# Mutating a minibinder against a bacterial DUF2185 protein

The surface this binder covers combines exposed hydrophobic side chains, including a tryptophan and isoleucines, with acidic groups nearby. It belongs to a bacterial DUF2185 domain-containing protein, and the binder is an 86-residue miniprotein.

Target sequence: MKYPFSEQQNTACIVCRHFMEGKRPALFVSHDDDGWWQFLCGDDNFEEDARIISIFEAFTLDETIGKLADLPCGCCAERETKDSEWSAFRAEE

Starting binder: QAHYFELSEVPLEGVELTPENVKKVLKRKGYTSFERRGLGVMFQKDPDDPNHPRAVIVFKSGTLKVIASEDHIEENKKLLKEAFSQ

Folding the sequences together gives this model.
């Protein structure tokens, strides 16, 4: 499967511990205005759960985030389960 | 190839760690700030390499953590301590 993000594979991104450890899928994704990506399990967003990995590592953990490669900066996407469609929206609140 | 970056606390002697105070000091030292929903405010100095970001997060709790590659986390902590000591 082809890496679909425009960033280099070793570009840093923010994830939660639960996603990084392979225990939960990405259910909330943010492409922030400064170009950073966040791939989160959707809940339990505590300070101690934040981790930094490469975007390639995140894609390897859950290839369905690749569907969001065209998500613009300043937008978020969420879904209820790994099998649900992503719902994208502008990050205002 | 895989990169892991640790978030850690930086104890700063004699400095009140409010978003306003941290923002003033880090902006004077050339960091730019970005509010990250759900985390807090991230201050990033111009990176030399996108794989080794030089960044600091001020969490909503007021906790300050440094983002760096494992090889550079202590160096970035040291730079931060120097910024607040001057």
């Amino acid at each position: 499967m082809k890496y679909p993000f425009s960033e280099q594979q070793n570009t840093a991104c923010i994830v939660c511990r639960h996603f990084m450890e392979g225990k939960r899928p990405a259910l909330f994704v943010s492409h922030d205005d400064d170009g950073w990506w966040q791939f989160l399990c959707g809940d339990d967003n505590f300070e101690e759960d934040a981790r930094i990995i490469s975007i390639f590592e995140a894609f390897t953990l859950d290839e369905t985030i690749g569907k969001l490669a065209d998500l613009p900066c300043g937008c978020c996407a969420e879904r209820e389960t790994k099998d649900s469609e992503w719902s994208a929206f502008r990050a205002e609140e | 190839q895989a990169h892991y970056f640790e978030l850690s606390e930086v104890p700063l002697e004699g400095v009140e760690l409010t978003p306003e105070n941290v923002k003033k000091v880090l902006k004077r030292k050339g960091y730019t700030s970005f509010e990250r929903r759900g985390l807090g405010v991230m201050f990033q100095k111009d990176p030399d390499d996108p794989n080794h970001p030089r960044a600091v997060i001020v969490f909503k709790s007021g906790t300050l953590k440094v983002i760096a590659s494992e090889d550079h986390i202590e160096e970035n902590k040291k730079l931060l301590k120097e910024a607040f000591s001057q």

At the outset, the binder lies across the target's Ala12, Ile14, Trp36 and Ile52. Binder Arg36 forms salt bridges with target Asp32 and Asp34, while binder Phe59 and Ser61 meet target Glu47.

All structures and binding changes here come from computational prediction, not from experiments. Every mutation is in the binder, and each mutant is compared with the working design, the best one so far.

## Phe5Met/Phe59Val/Ser61Thr/Lys65Ile

This mutant is predicted to weaken binding sharply. No reliable binding arrangement emerges, so its contacts are unknown. Of the original residues, Phe59 rests against target Glu47 and Ser61 hydrogen-bonds to it, while Phe5 and Lys65 make no steady contact. Disturbing the Glu47 site is one possible cause.

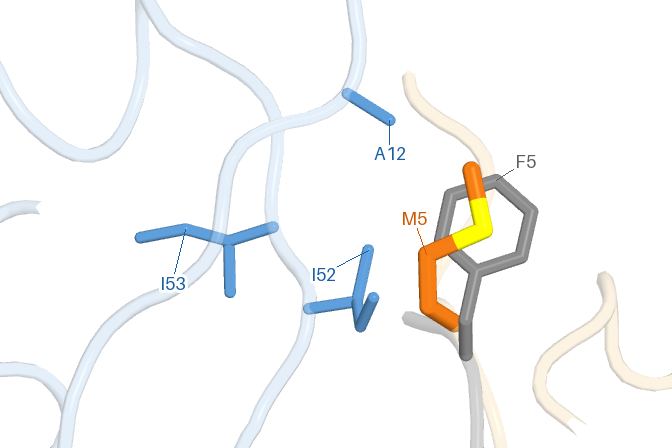
Phe5Met overlaid on the earlier pose near target Ala12, Ile52 and Ile53, with the old side chain gray, the new one orange and target residues blue. Only one of the repeated predictions is pictured each time, with dashes for its possible hydrogen bonds; the text follows the consensus of the predictions, so the two can differ.

## Phe59Tyr

Predicted affinity decreases steeply with Phe59Tyr, and again the binder cannot be placed with confidence. Tyrosine adds only a hydroxyl to the ring beside target Glu47, which suggests little room there for extra length or polarity.

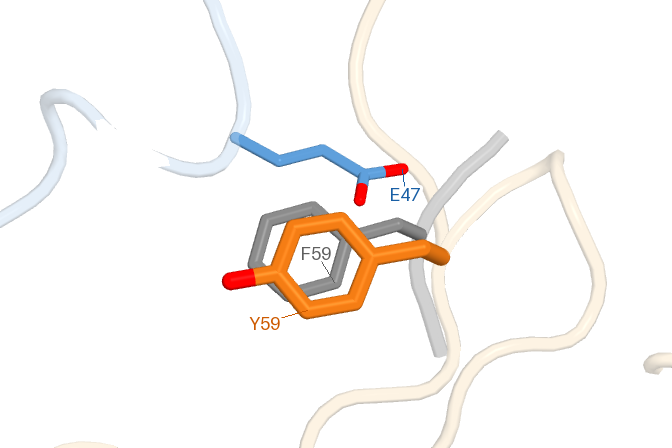
Phe59Tyr overlaid on the earlier pose beside target Glu47.

## Phe34His/Arg36Trp

The modelled interface deteriorates severely, leaving no dependable pose. In the working design, Phe34 lies along target Asp32, Asp33 and Asp34, and Arg36 touches target Ile14 and Trp36 besides making its salt bridges. Tryptophan cannot supply that positive charge, a plausible cost, although His34 may share the blame.

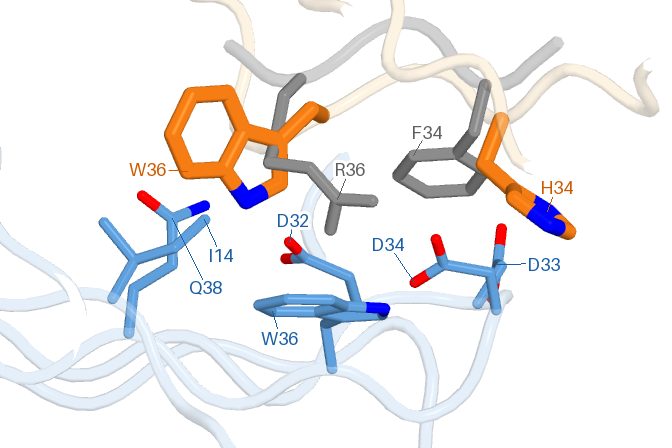
Arg36Trp and Phe34His overlaid on the earlier pose near target Ile14, Asp32, Asp33, Asp34 and Trp36.

## Phe5Trp/Gly38Arg/Pro50Lys/Leu80Val

These mutations are predicted to strengthen binding, and the mutant becomes the working design. Where Phe5 had no steady partner, the larger Trp5 reaches target Ala12, Ile52 and Ile53 and hydrogen-bonds to the backbone of target Asn10. Arg38 adds a contact with target Phe28, Lys50 only grazes the target, and Val80 stays clear. Burying more hydrophobic surface under Trp5 is an appealing explanation, but no mutation here is tested alone.

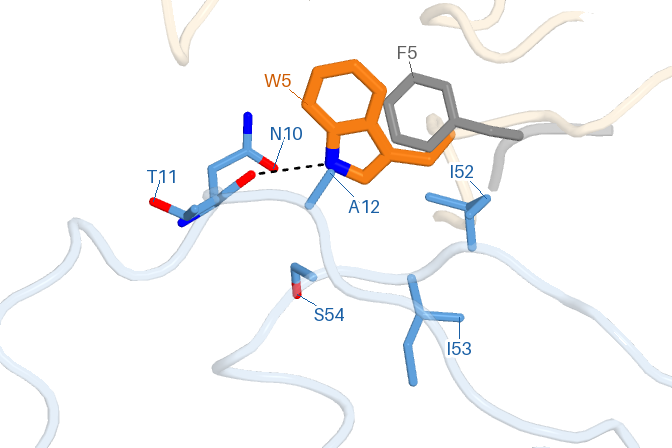
Phe5Trp with target Asn10, Thr11, Ala12, Ile52, Ile53 and Ser54.

## Phe59Tyr in the Trp5 background

Here Phe59Tyr is expected to reduce affinity greatly. Phe59 now touches both Glu47 and Ala50 of the target, whereas tyrosine keeps only Glu47. Binder Ser61, Thr63 and Lys65 all lose their hydrogen bonds to that glutamate, so the hydroxyl appears to unsettle the whole cluster.

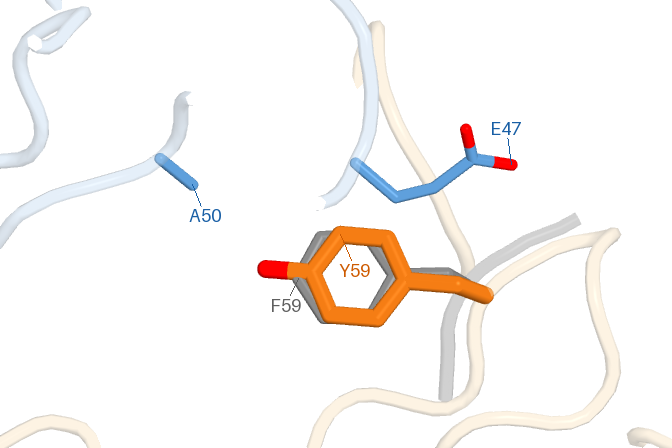
Phe59Tyr with target Glu47 and Ala50.

## Phe59Leu

Leucine at position 59 is expected to hurt badly, and no trustworthy complex results. It is hydrophobic like phenylalanine, but smaller and branched. The site at target Glu47 and Ala50 therefore seems to need the flat ring as well as a nonpolar side chain.

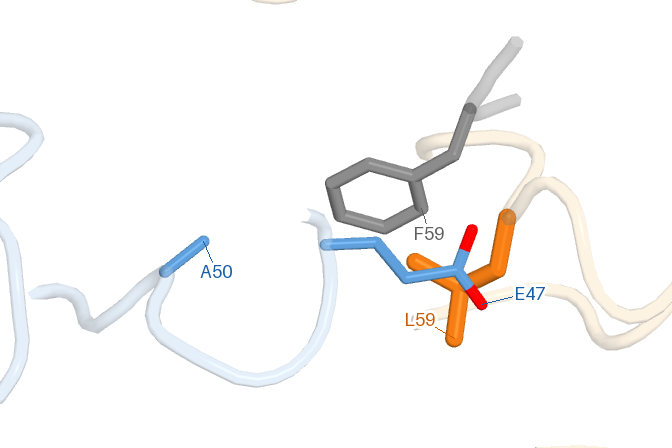
Phe59Leu overlaid on the earlier pose near target Glu47 and Ala50.

## Leu7Phe

Predicted affinity is essentially unchanged, so Leu7 stays. Phenylalanine keeps leucine's contact with target Ala50 and extends to target Ile52, while binder Lys65 loses its hydrogen bond to the backbone of target Glu47. The extra bulk fits without evident benefit.

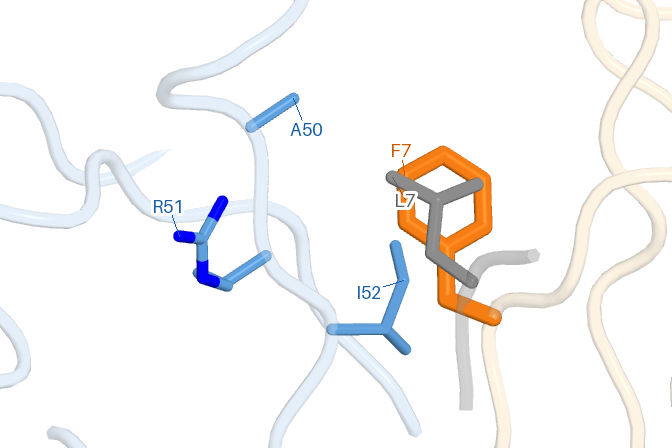
Leu7Phe with target Ala50, Arg51 and Ile52.

## Arg36His/Ile67Tyr

This pair is predicted to weaken binding substantially. His36 hydrogen-bonds to target Asp32, but this short, mostly neutral side chain loses arginine's salt bridges. Tyr67 touches target Ile52 yet gives up isoleucine's contact with target Trp36. The lost charge pairing is a likely contributor, though the effects cannot be separated.

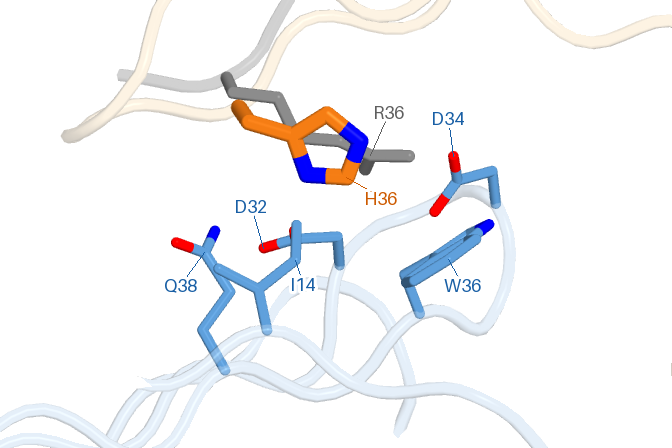
Arg36His with target Ile14, Asp32, Asp34, Trp36 and Gln38.

## Leu7Glu/Arg38Val

Predicted affinity falls drastically, and the binder finds no convincing position. Glu7 puts a negative charge where leucine met target Ala50, on an already acidic surface. Val38 is probably too short to match arginine's reach to target Phe28. Either could be responsible.

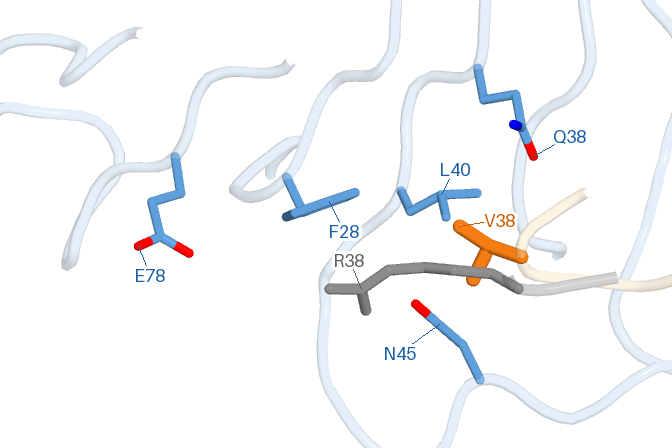
Arg38Val with target Phe28, Gln38, Leu40, Asn45 and Glu78.

## Asn51Ile

The modelled interface improves with Asn51Ile, which joins the working design. Asparagine in this loop only brushes target Gln8, whereas isoleucine settles against target Asn10. Binder Trp5 trades its hydrogen bond for close contact with target Asn10 and Thr11, and binder Lys50 also meets Thr11. The nonpolar side chain seems to seat this edge more snugly.

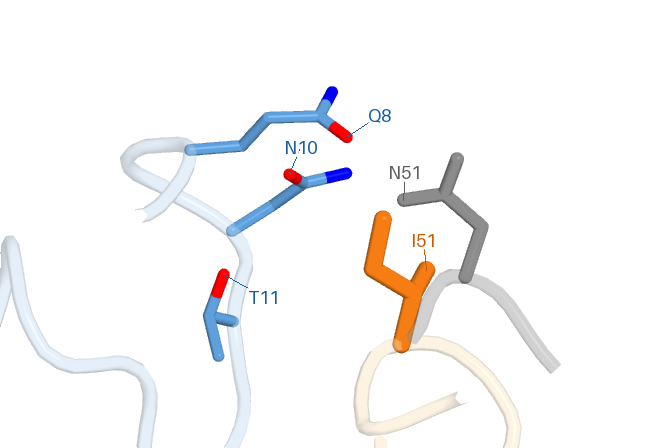
Asn51Ile with target Gln8, Asn10 and Thr11.

## Arg36Lys

This swap leaves predicted binding about level and is not kept. Lysine gives up arginine's contacts with target Ile14 and Trp36 but preserves the salt bridges to target Asp32 and Asp34. Charge apparently matters more here than arginine's particular shape.

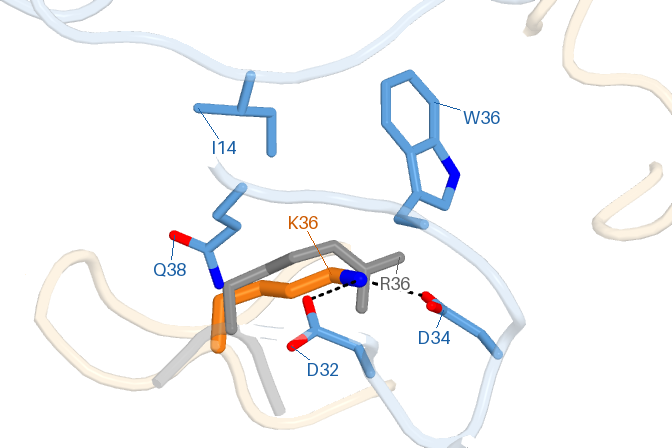
Arg36Lys with target Ile14, Asp32, Asp34, Trp36 and Gln38.

## Lys65Met/Ile67Asn

Together these are expected to reduce affinity considerably. Methionine cannot donate the hydrogen bond that Lys65 makes to the backbone of target Glu47. Asn67 still touches target Ile52, but a polar amide is a poor match for that hydrocarbon. Contacts also disappear at binder Leu7, Arg37 and Gln44, suggesting a wider shift.

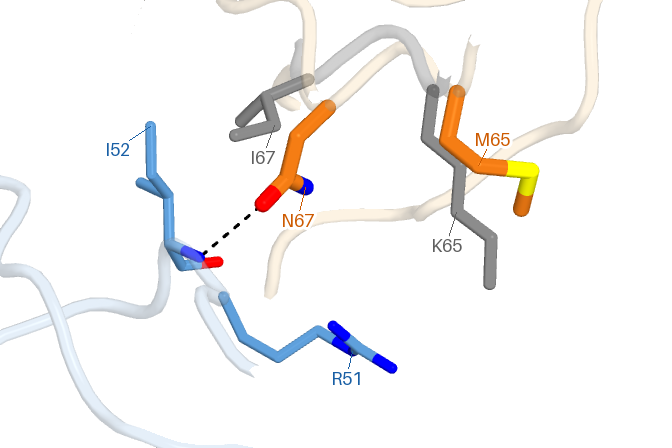
Ile67Asn and Lys65Met near target Arg51 and Ile52, with the old binder overlaid on the new pose.

## Arg37Pro

Proline at position 37 is predicted to weaken binding. Arg37 lies against target Phe28 and Ala91, and its backbone hydrogen-bonds to target Gln38. Proline loses that bond and only skims the surface, perhaps because its ring restricts how the loop can sit.

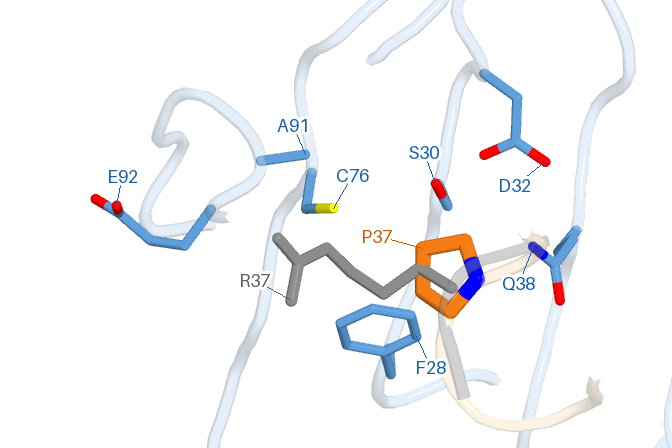
Arg37Pro with target Phe28, Ser30, Asp32, Gln38, Cys76 and Ala91.

## Glu35Pro/Thr63Val

The modelled interface neither improves nor deteriorates appreciably, and the working design stands. Position 35 hardly reaches target Asp32 with either residue. Valine, shaped like threonine but lacking its hydroxyl, stays against target Glu47 without the hydrogen bond, so that bond looks dispensable.

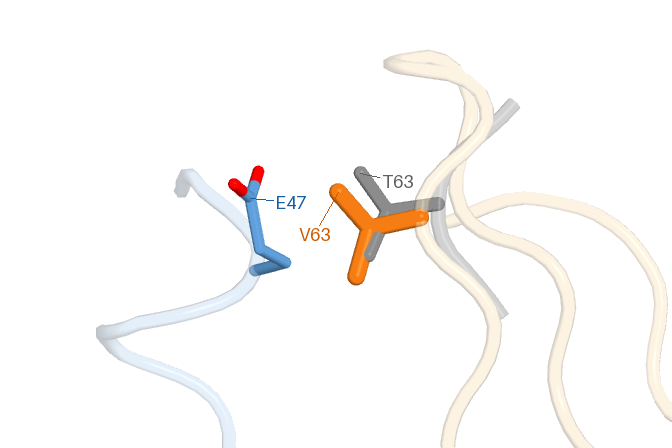
Thr63Val beside target Glu47.

## Phe34Arg/Lys50Met

This combination is expected to hurt greatly, even though Arg34 gains a salt bridge to target Asp34. Met50 retains lysine's contacts with target Thr11, Ala12, Gly35 and Trp36 but loses its hydrogen bond to the backbone of target Asp34. Binder Gln44 and Arg37 lose hydrogen bonds too. The new charge pair apparently cannot offset these losses.

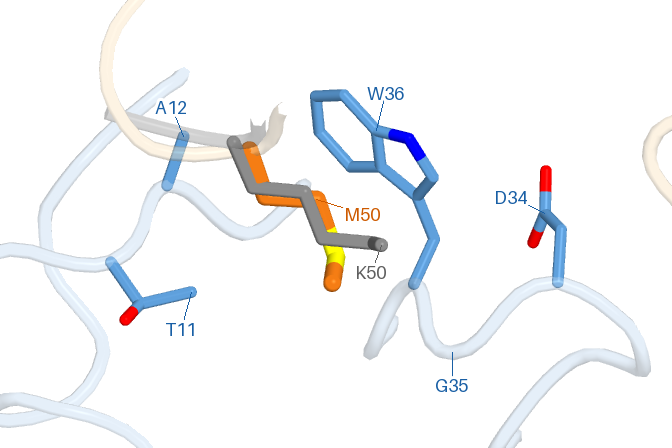
Lys50Met with target Thr11, Ala12, Asp34, Gly35 and Trp36.

## Arg36Lys/Arg37Pro

Predicted affinity increases, and both mutations enter the working design. Lys36 maintains the salt bridges to target Asp32 and Asp34. Pro37 gives up arginine's contacts with target Phe28 and Ala91, but this time keeps the backbone hydrogen bond to target Gln38 and rests against target Cys76.

Separately, in the same background, Arg36Lys was neutral and Arg37Pro was predicted to hurt. Perhaps the slimmer lysine lets the stiffened loop settle. Neighboring mutations need not add up.

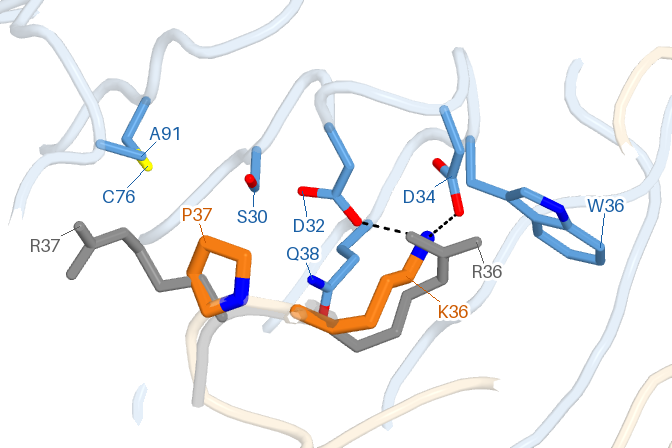
Arg37Pro and Arg36Lys with target Ser30, Asp32, Asp34, Trp36, Gln38 and Cys76.

## Leu7Ile/Glu82Ser

Predicted binding hardly moves, and neither mutation is retained. Ile7 keeps the contact with target Ala50 and adds target Ile52, as Phe7 did. Position 82, on a helix, makes no steady target contact before or after.

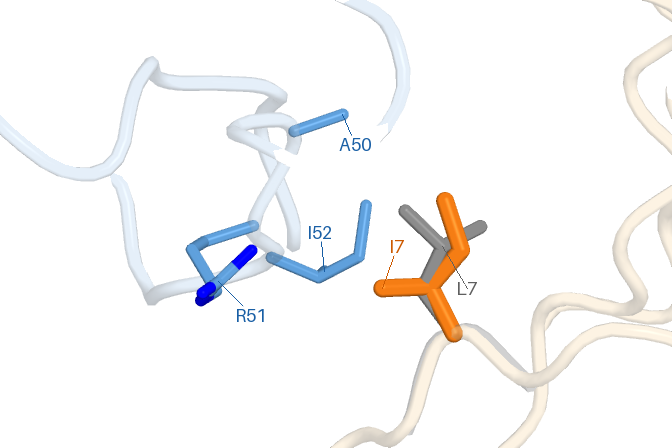
Leu7Ile with target Ala50, Arg51 and Ile52.

## Leu39Phe/Gln44Glu/Pro47Arg/Phe59Tyr

The modelled interface deteriorates in this mutant. Glu44 replaces glutamine's hydrogen bonds to target Asp34 and Trp36 with a negative charge close to that aspartate. Phe39 and Tyr59 both lose contact with target Phe46, and Tyr59 also leaves target Ala50. Position 47 remains peripheral. Repulsion and poorer packing may both contribute.

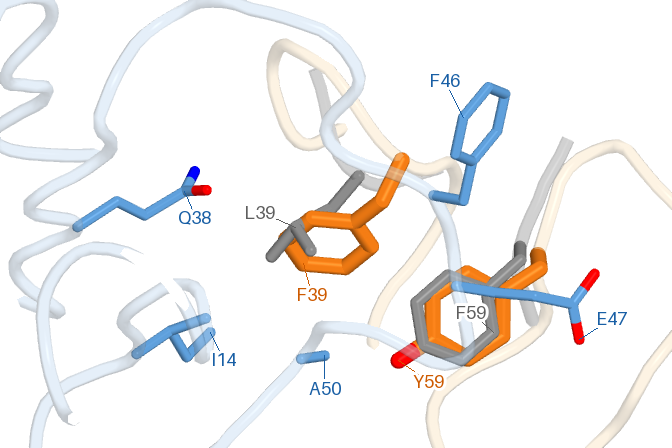
Leu39Phe and Phe59Tyr with target Ile14, Gln38, Phe46, Glu47 and Ala50.

## Leu39Tyr/Lys50Leu

These mutations are expected to reduce affinity, so the working design is unchanged. Tyr39 keeps target Ile14 but exchanges target Gln38 and Phe46 for Leu40, Asn45 and Ala50. Leu50, like Met50, preserves the packing but lacks lysine's hydrogen bond to the backbone of target Asp34. That repeated loss suggests a role for the amino group, although position 50 never changes alone.

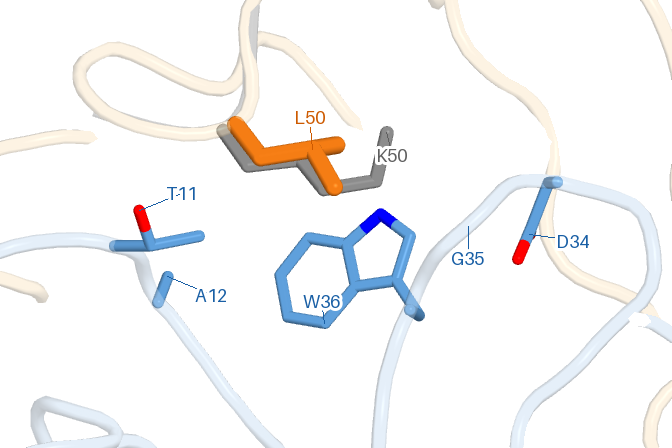
Lys50Leu with target Thr11, Ala12, Asp34, Gly35 and Trp36.

## The resulting design

The best design carries Phe5Trp/Arg36Lys/Arg37Pro/Gly38Arg/Pro50Lys/Asn51Ile/Leu80Val. Its interface is modelled with confidence, and it is predicted to bind far better than the starting binder.

Final binder: QAHYWELSEVPLEGVELTPENVKKVLKRKGYTSFEKPRLGVMFQKDPDDKIHPRAVIVFKSGTLKVIASEDHIEENKKLVKEAFSQ

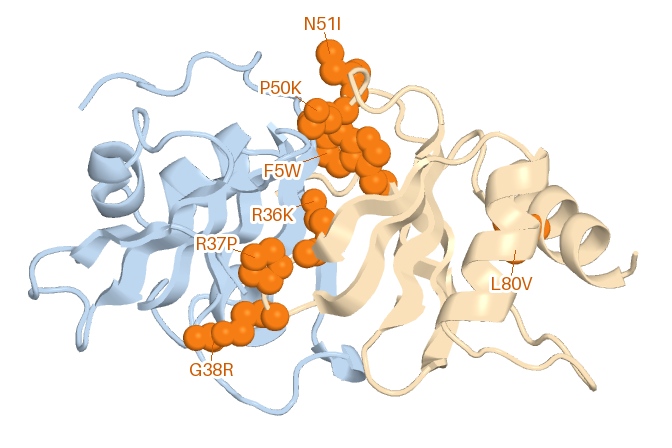
The whole final complex, with the target pale blue, the binder pale orange and side chains that differ from the start as orange spheres.

## What this target wants from a binder

The predictions most clearly favor phenylalanine at binder position 59, against target Phe46, Glu47 and Ala50, with Ser61 and Lys65 hydrogen-bonding to Glu47. They also favor a positive charge at position 36 for target Asp32 and Asp34, with lysine if proline follows at 37, and isoleucine at 51 against target Asn10.

Other preferences rest on combined mutations and are less certain. The best models place a large aromatic at position 5 over target Ala12, Ile52 and Ile53, and arginine at 38, reaching target Phe28, Leu40 and Glu78. They keep the aliphatic Leu39 and Ile67 on hydrophobic patches, with Gln44 and Lys50 hydrogen-bonding around target Asp34. Position 7 accepts leucine, isoleucine or phenylalanine.

The predictions argue against replacing Phe59, even with tyrosine or leucine, and against Pro37 beside Arg36. More tentatively, they disfavor acidic residues at 7 or 44, aromatics at 39, and removing the positive charge at 36, 38, 50 or 65.